Substitutions in a minibinder against a family 28 glycosyl transferase domain protein

The target is a protein containing a glycosyl transferase family 28 C-terminal domain, and the sequence here may be just one domain of it. The site is a mostly helical surface with adjoining loops, where hydrophobic side chains sit among histidines and charged residues.

Target sequence: MIFVTVGTDTHQFDRLIKAMDDLVKKKATKEKVVAQIGNSTYEPKNFEYFRFKPYEEVEELTKKSNFVISHAGAGSIMLALENKKPVIVVPRLKKYDEHVNDHQIEITKELEKQGRILGVYDISELKEKINKVEKMKSKSFPKPRIPGIIENFIKSSF

The starting design is a 66-residue helical minibinder: MSPIEIMERVMKNELFRKKAKRVKEVIKMIEDILENPPYDEKELEDLIEEAKELIEIMGLLIWAEQ

All structures and binding outcomes here are computational predictions, not experimental measurements.

The starting binder presents its second and third helices to the target. Binder Asn13, Leu15, Lys18 and Lys19 face the target helix carrying His103, Glu106, Ile107 and Glu110. The binder's third helix runs from the target's His99 loop, past His103 and Ile107, to Met78, Leu81 and Arg116. Each new design is made from the best design so far and compared with it.

1. Here's my read on Lys19Met: probably no real difference in affinity. Lys19, in the binder's second helix, lies against target His103, hydrogen bonds to it and forms a salt bridge with target Glu106. Methionine has no charged tip and only grazes those residues, and binder Ile57 also loses contact with His103. My inference is that the lysine's polar interactions add little net benefit, perhaps because water competes for them. The starting design stays.

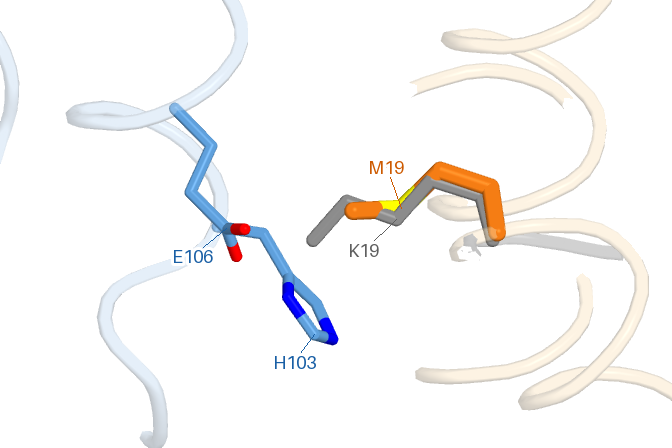
Lys19Met beside target His103 and Glu106, with the old side chain in gray, the new one in orange and target residues in blue. Here and below, any dashes link polar atoms that lie close in one sampled model; the text counts only contacts that most of the models share.

2. Against the target, the Ala64Leu form is predicted to perform better than the starting design. Position 64 is near the end of the binder's third helix. Both residues rest against target Arg116 and hydrogen bond to it through the backbone, while binder Leu60 loses contact with target Ile107. With no new partner to explain the gain, a plausible reason is that leucine covers more of the nonpolar stretch of the arginine side chain. Leu64 is carried forward.

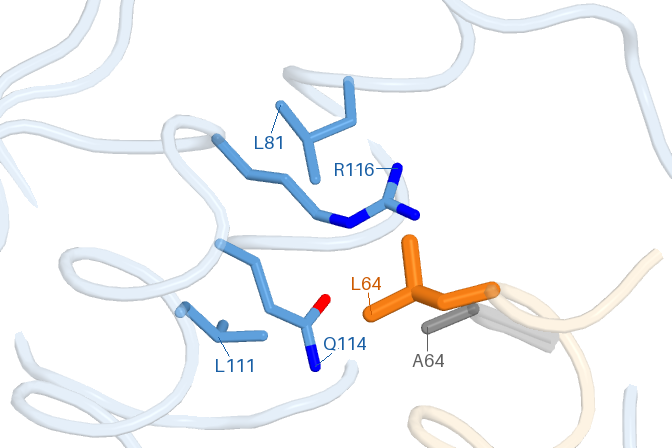
Ala64Leu with target Leu81, Leu111, Gln114 and Arg116.

3. According to the structural model, Lys19Asn/Leu64Gln greatly decreases binding. The short Asn19 gives up the lysine's interactions with target His103 and hardly reaches target Glu106. Gln64 hydrogen bonds to target Gln114 but loses both the packing and the backbone hydrogen bond with Arg116. Binder Leu60 regains target Ile107. Since methionine is tolerated at 19, I suspect the polar residue at 64, but asparagine could have its own cost and the pair doesn't separate them. Neither is kept.

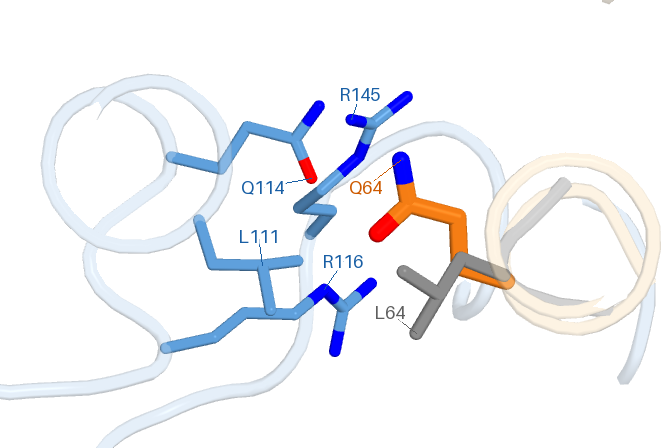
Leu64Gln with target Leu111, Gln114, Arg116 and Arg145, with the old binder superimposed on the new pose.

4. The predicted outcome of Val23His/Glu41Lys for engagement of the target is an improvement. Position 23 is in the binder's second helix and 41 is in its third, and neither holds a steady target contact before or after. The only contact change is that binder Leu61 leaves target Ile107, so the contacts don't explain the gain. An effect on the binder's fold or overall charge is possible, and I can't credit either substitution alone. Both join Leu64 in the best design so far.

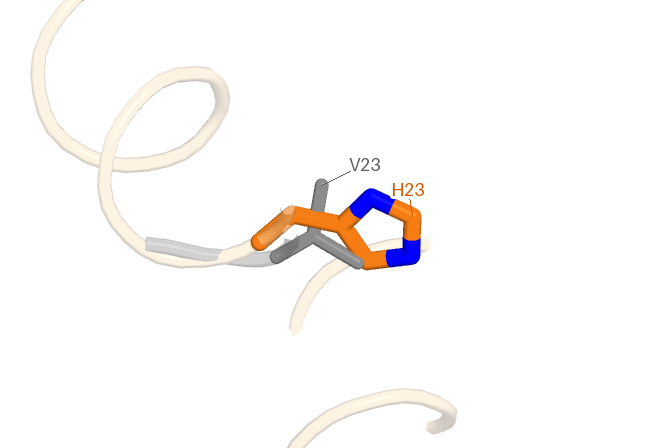
Val23His, with no target residue near enough to be drawn.

5. My read on Glu49Ile is that affinity probably stays about the same. Glu49, in the binder's third helix, has no steady partner on the target. Isoleucine just brushes target Val100, and binder Leu61 returns to target Ile107. A hydrophobic side chain is a reasonable match for valine, but such a glancing contact probably buries too little surface to matter. Glu49 stays.

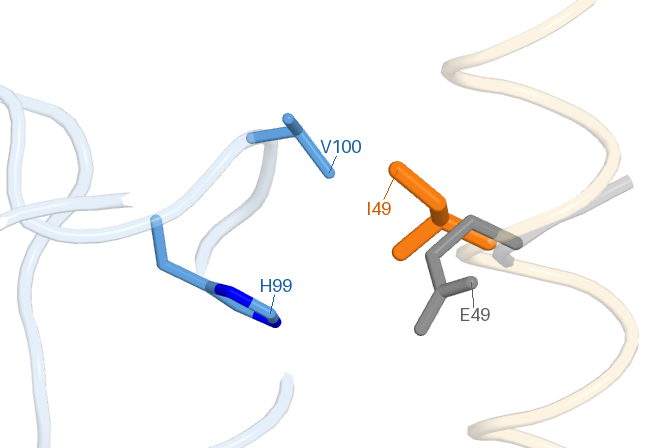
Glu49Ile near target His99 and Val100.

6. The Arg22Gln form is predicted to perform far worse against the target than the best design so far. Arg22, in the binder's second helix, makes only marginal contact with target His103, yet with glutamine the model cannot place the binder reliably. That small contact doesn't explain so large a loss. The long, positive side chain may support nearby acidic binder residues or complement the acidic residues of the site. Arg22 is retained.

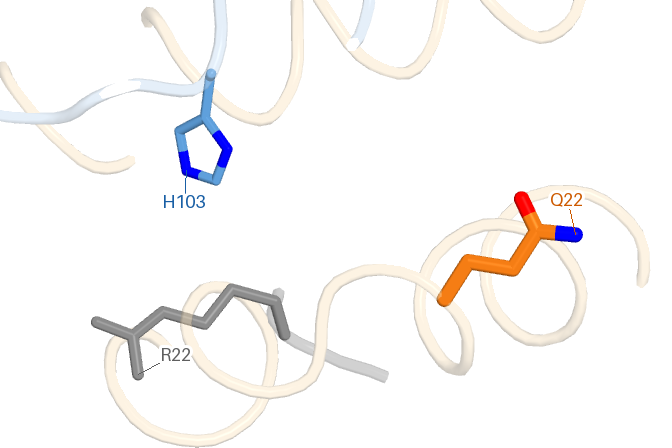
Arg22Gln near target His103, with the variant superimposed on the earlier design's pose.

7. In the structural model, Glu50Met/Gln66Glu sharply reduces binding. Glu50, in the binder's third helix, sits against target His103 and hydrogen bonds to it, while Gln66 at the binder's C-terminus has no steady contact. The variant has no dependable bound arrangement, so I can't describe new contacts. Methionine cannot reproduce a carboxylate's hydrogen bonding, which makes position 50 the likelier cause, though the added charge at 66 is not ruled out. Both substitutions are dropped.

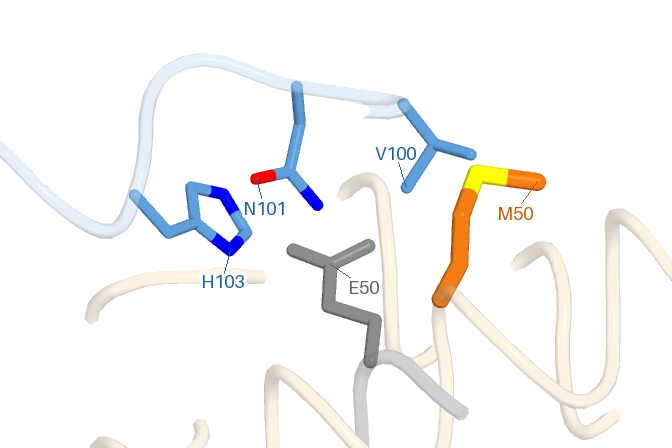
Glu50Met with target Val100, Asn101 and His103.

8. For engagement of the target, the expected outcome of Leu15Met is essentially no change. Leu15, in the binder's second helix, nestles against target Glu106, Ile107 and Glu110. Methionine keeps the two glutamate contacts but loses Ile107. Meanwhile binder Leu61 picks up Ile107 and binder Asp46 meets target Val100. This spot seems to accept another hydrophobic side chain of similar size, perhaps helped by those adjustments. Leu15 stays.

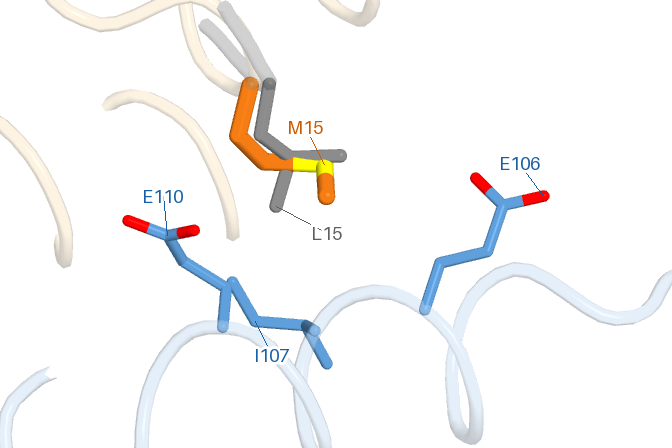
Leu15Met against target Glu106, Ile107 and Glu110.

9. Here's how I read Glu45Arg/Glu53Gln: probably a loss in affinity. Both are in the binder's third helix, and position 45 has no steady target contact with either side chain. Gln53 preserves the glutamate's hydrogen bonds to target His99 and Asn101 and still lies against His99, but no longer against His103. Binder Lys19 and Asp46 gain packing with target Glu106 and Val100, respectively, while binder Glu49 comes close to the like-charged target Asp9. That repulsion, the lost His103 contact or the new arginine could each contribute. The pair is not kept.

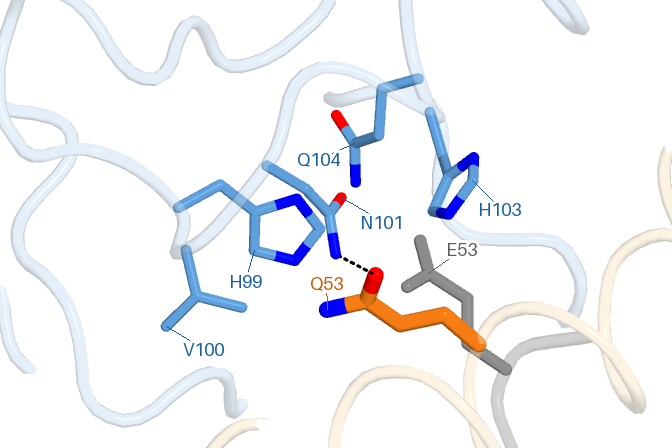
Glu53Gln with target His99, Val100, Asn101, His103 and Gln104.

10. Against the target, the Ala20Ser/Glu49Ile form is predicted to be on a par with the best design so far. Position 20, in the binder's second helix, has no steady target contact as either residue. This time Ile49 settles properly against target Val100, as does binder Asp46, and binder Lys19 adds packing with target Glu106. Together with design 5, this suggests that covering Val100 offers little. Neither substitution is carried forward.

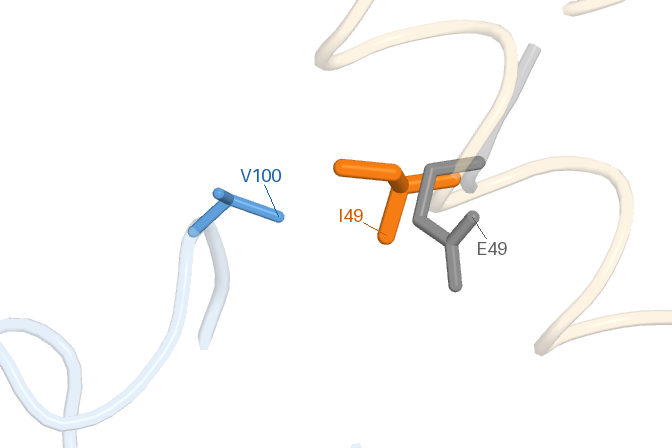
Glu49Ile beside target Val100.

11. According to the model, Leu15Arg/Glu56Gln greatly weakens binding. Binder Leu15 normally covers target Ile107 and the flanking Glu106 and Glu110, whereas Glu56, in the binder's third helix, only skims target Ala74. The variant cannot be positioned on the target with confidence. Arginine might look attractive near two glutamates, but it also brings a bulky charged group to a spot occupied comfortably by leucine or methionine. That is my preferred explanation, although Glu56Gln may share the blame. Both are discarded.

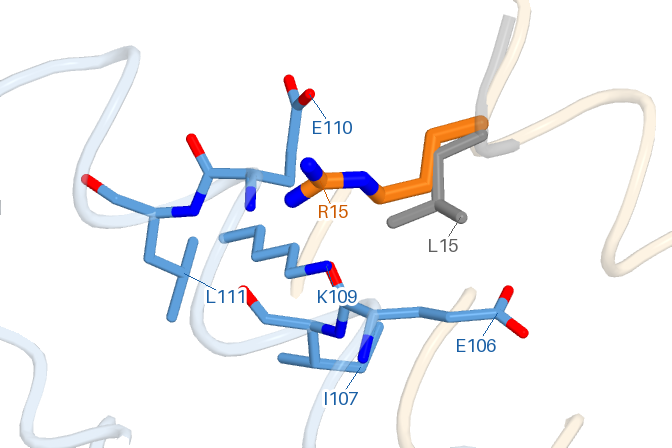
Leu15Arg with target Glu106, Ile107, Lys109, Glu110 and Leu111, with the variant overlaid on the earlier design's pose.

12. The modelled outcome of Lys19Met/Glu53Gln is no real change in target engagement. Met19 rests against target His103, without the lysine's hydrogen bond or salt bridge. Gln53 lies against target His99 and His103 and hydrogen bonds to Asn101, though no longer to His99. Elsewhere in the binder, Ile57 loses target His103, Leu60 regains target Ile107, and Glu49 meets target Val100 and again approaches Asp9. So neither Gln53 nor the approach to Asp9 necessarily brings a loss. The result in design 9 may instead reflect Arg45 or the missing contact between binder position 53 and target His103. The best design so far is unchanged.

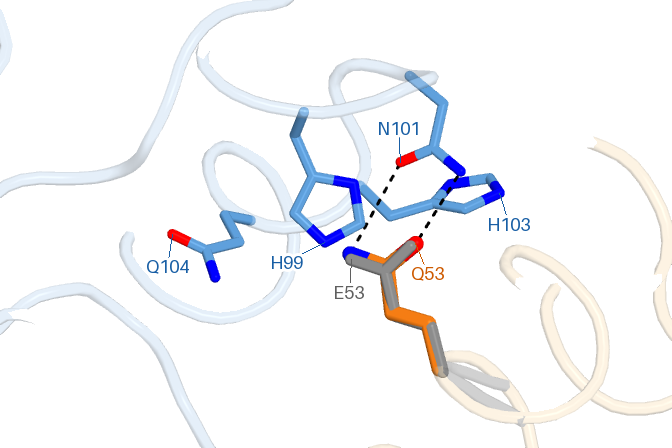
Glu53Gln with target His99, Asn101, His103 and Gln104, with the old binder overlaid on the new pose.

13. My read on Leu54Asn/Leu64Phe is probably a large loss in affinity. Leu54, in the binder's third helix, leans on target His103, and asparagine loses that contact. Phe64 reaches target Leu81 and Leu111 as well as Arg116, but the backbone hydrogen bond is gone. The binder shifts, and its Leu60 regains target Ile107. His103 loses its packing with binder Lys19 and Ile57 and its hydrogen bond with binder Glu50. Extra hydrophobic contact at one end apparently cannot offset this disruption, though either substitution could be causing it. Neither is kept.

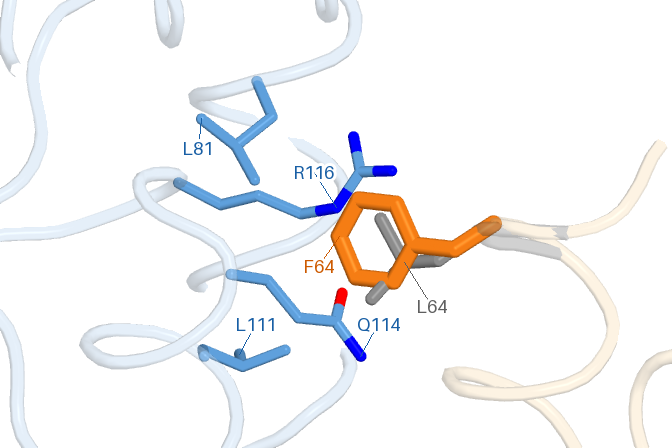
Leu64Phe among target Leu81, Leu111, Gln114 and Arg116.

14. The Leu61Lys form is expected to perform far worse than the best design so far. Leu61, in the binder's third helix, has only a faint contact with target Glu110 at this stage. Lysine could in principle pair with that glutamate, but the model finds no convincing placement for the binder. Leu61 touches target Ile107 in several related designs, so I infer that it borders a hydrophobic patch where a charge is costly. It may also support the binder's own core. Leu61 stays.

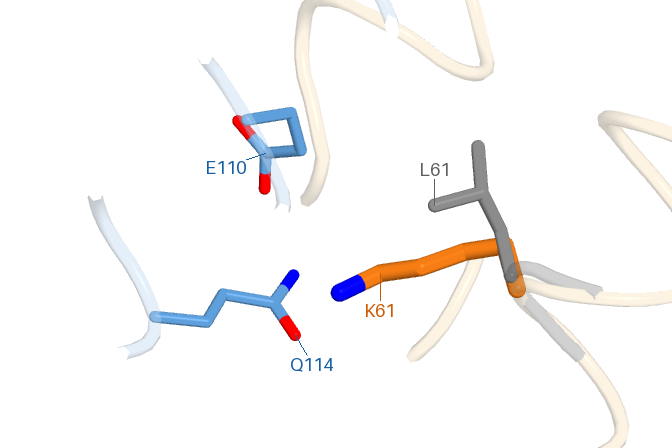
Leu61Lys near target Glu110 and Gln114, with the variant superimposed on the earlier design's pose.

15. According to the structural model, Leu54Thr decreases binding. The shorter threonine loses the leucine's contact with target His103. Binder Lys19 also loses its packing and hydrogen bond with that histidine, and binder Glu50 loses its hydrogen bond. Binder Leu60 and Leu61 both regain target Ile107, without making up the difference. This single substitution suggests that Leu54 helps seat His103 where its polar partners can reach it, which would also fit design 13. Leu54 is retained.

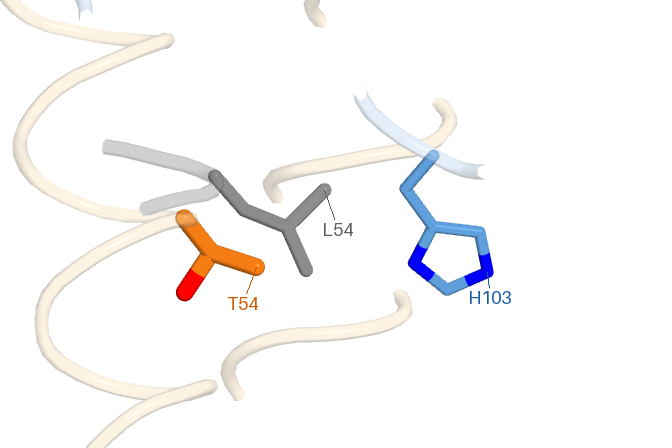
Leu54Thr beside target His103.

16. The predicted outcome of Tyr39Gly for target engagement is a large loss. Position 39 lies in the loop between the binder's second and third helices, and neither residue makes steady contact with the target. Even so, the binder shifts on the site. Direct contacts don't account for this, but swapping an aromatic ring for flexible glycine may loosen the connection between the two binding helices. Tyr39 stays.

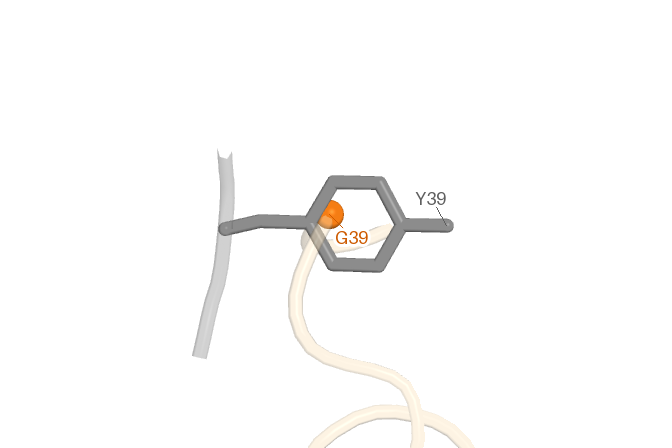
Tyr39Gly, with no target residue close enough to be shown.

17. Here's my read on Leu54Tyr/Gln66Phe: probably a large drop in affinity. Tyr54 still contacts target His103, but that histidine loses its packing with binder Lys19 and Ile57 and its hydrogen bond with binder Glu50. Phe66 gives the previously unengaged binder C-terminus contacts with target Pro147 and Ile150, and binder Leu61 regains target Ile107. Tyrosine may crowd the histidine's other partners, although Phe66 could also contribute. Smaller and larger replacements at 54 all come with a disturbed His103 network, suggesting that fit matters here. Neither substitution is kept.

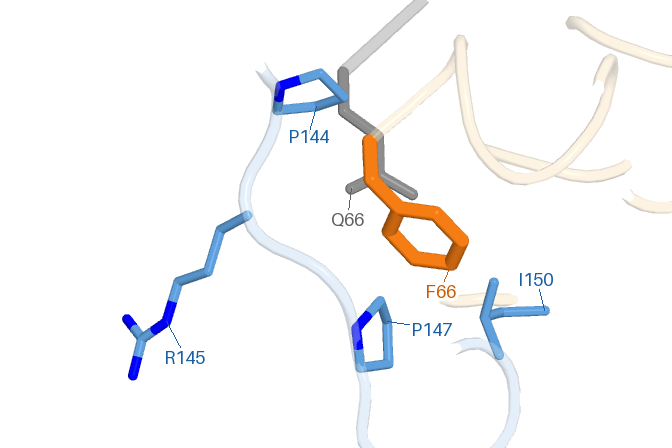
Gln66Phe with target Pro144, Arg145, Pro147 and Ile150.

The best design overall is design 4, which carries Val23His/Glu41Lys/Ala64Leu. It is predicted to bind far better than the starting design, and its interface is modelled with confidence.

Final sequence: MSPIEIMERVMKNELFRKKAKRHKEVIKMIEDILENPPYDKKELEDLIEEAKELIEIMGLLIWLEQ

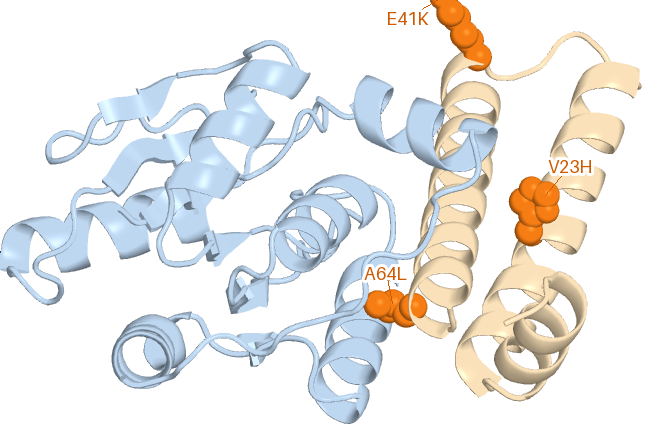
The whole final complex, with the target in pale blue, the binder in pale orange and side chains that differ from the start as orange spheres.

So what does this target want? The predictions favor a close-fitting surround for target His103, with binder Leu54 and Ile57 providing hydrophobic contact and Glu50 a hydrogen bond. Binder position 53 bridges to target His99 and Asn101 as glutamate, with glutamine tolerated alongside Met19. Position 19 accepts lysine or methionine. Along the same target helix, leucine or methionine suits binder position 15, while binder Asn13 and Lys18 supply polar partners for target Glu110 and Glu106.

At the other end, the predictions favor leucine over alanine at binder position 64, with its backbone hydrogen bond to target Arg116 intact. Binder Leu60 and Trp63 cover the patch around target Met78, though neither is varied here. Away from the main contacts, the modelling supports keeping binder Arg22, Tyr39 and Leu61, along with the His23/Lys41 pair.

The predictions argue against lysine at binder position 61, glycine at 39, glutamine at 22 and threonine at 54. On the weaker evidence of paired substitutions, they also discourage arginine at 15, methionine at 50, asparagine or tyrosine at 54, and glutamine or phenylalanine at 64. Added hydrophobic contact with target Val100 brings no predicted gain, and no design that picks up contacts elsewhere while losing the Glu50 hydrogen bond to target His103 comes out ahead.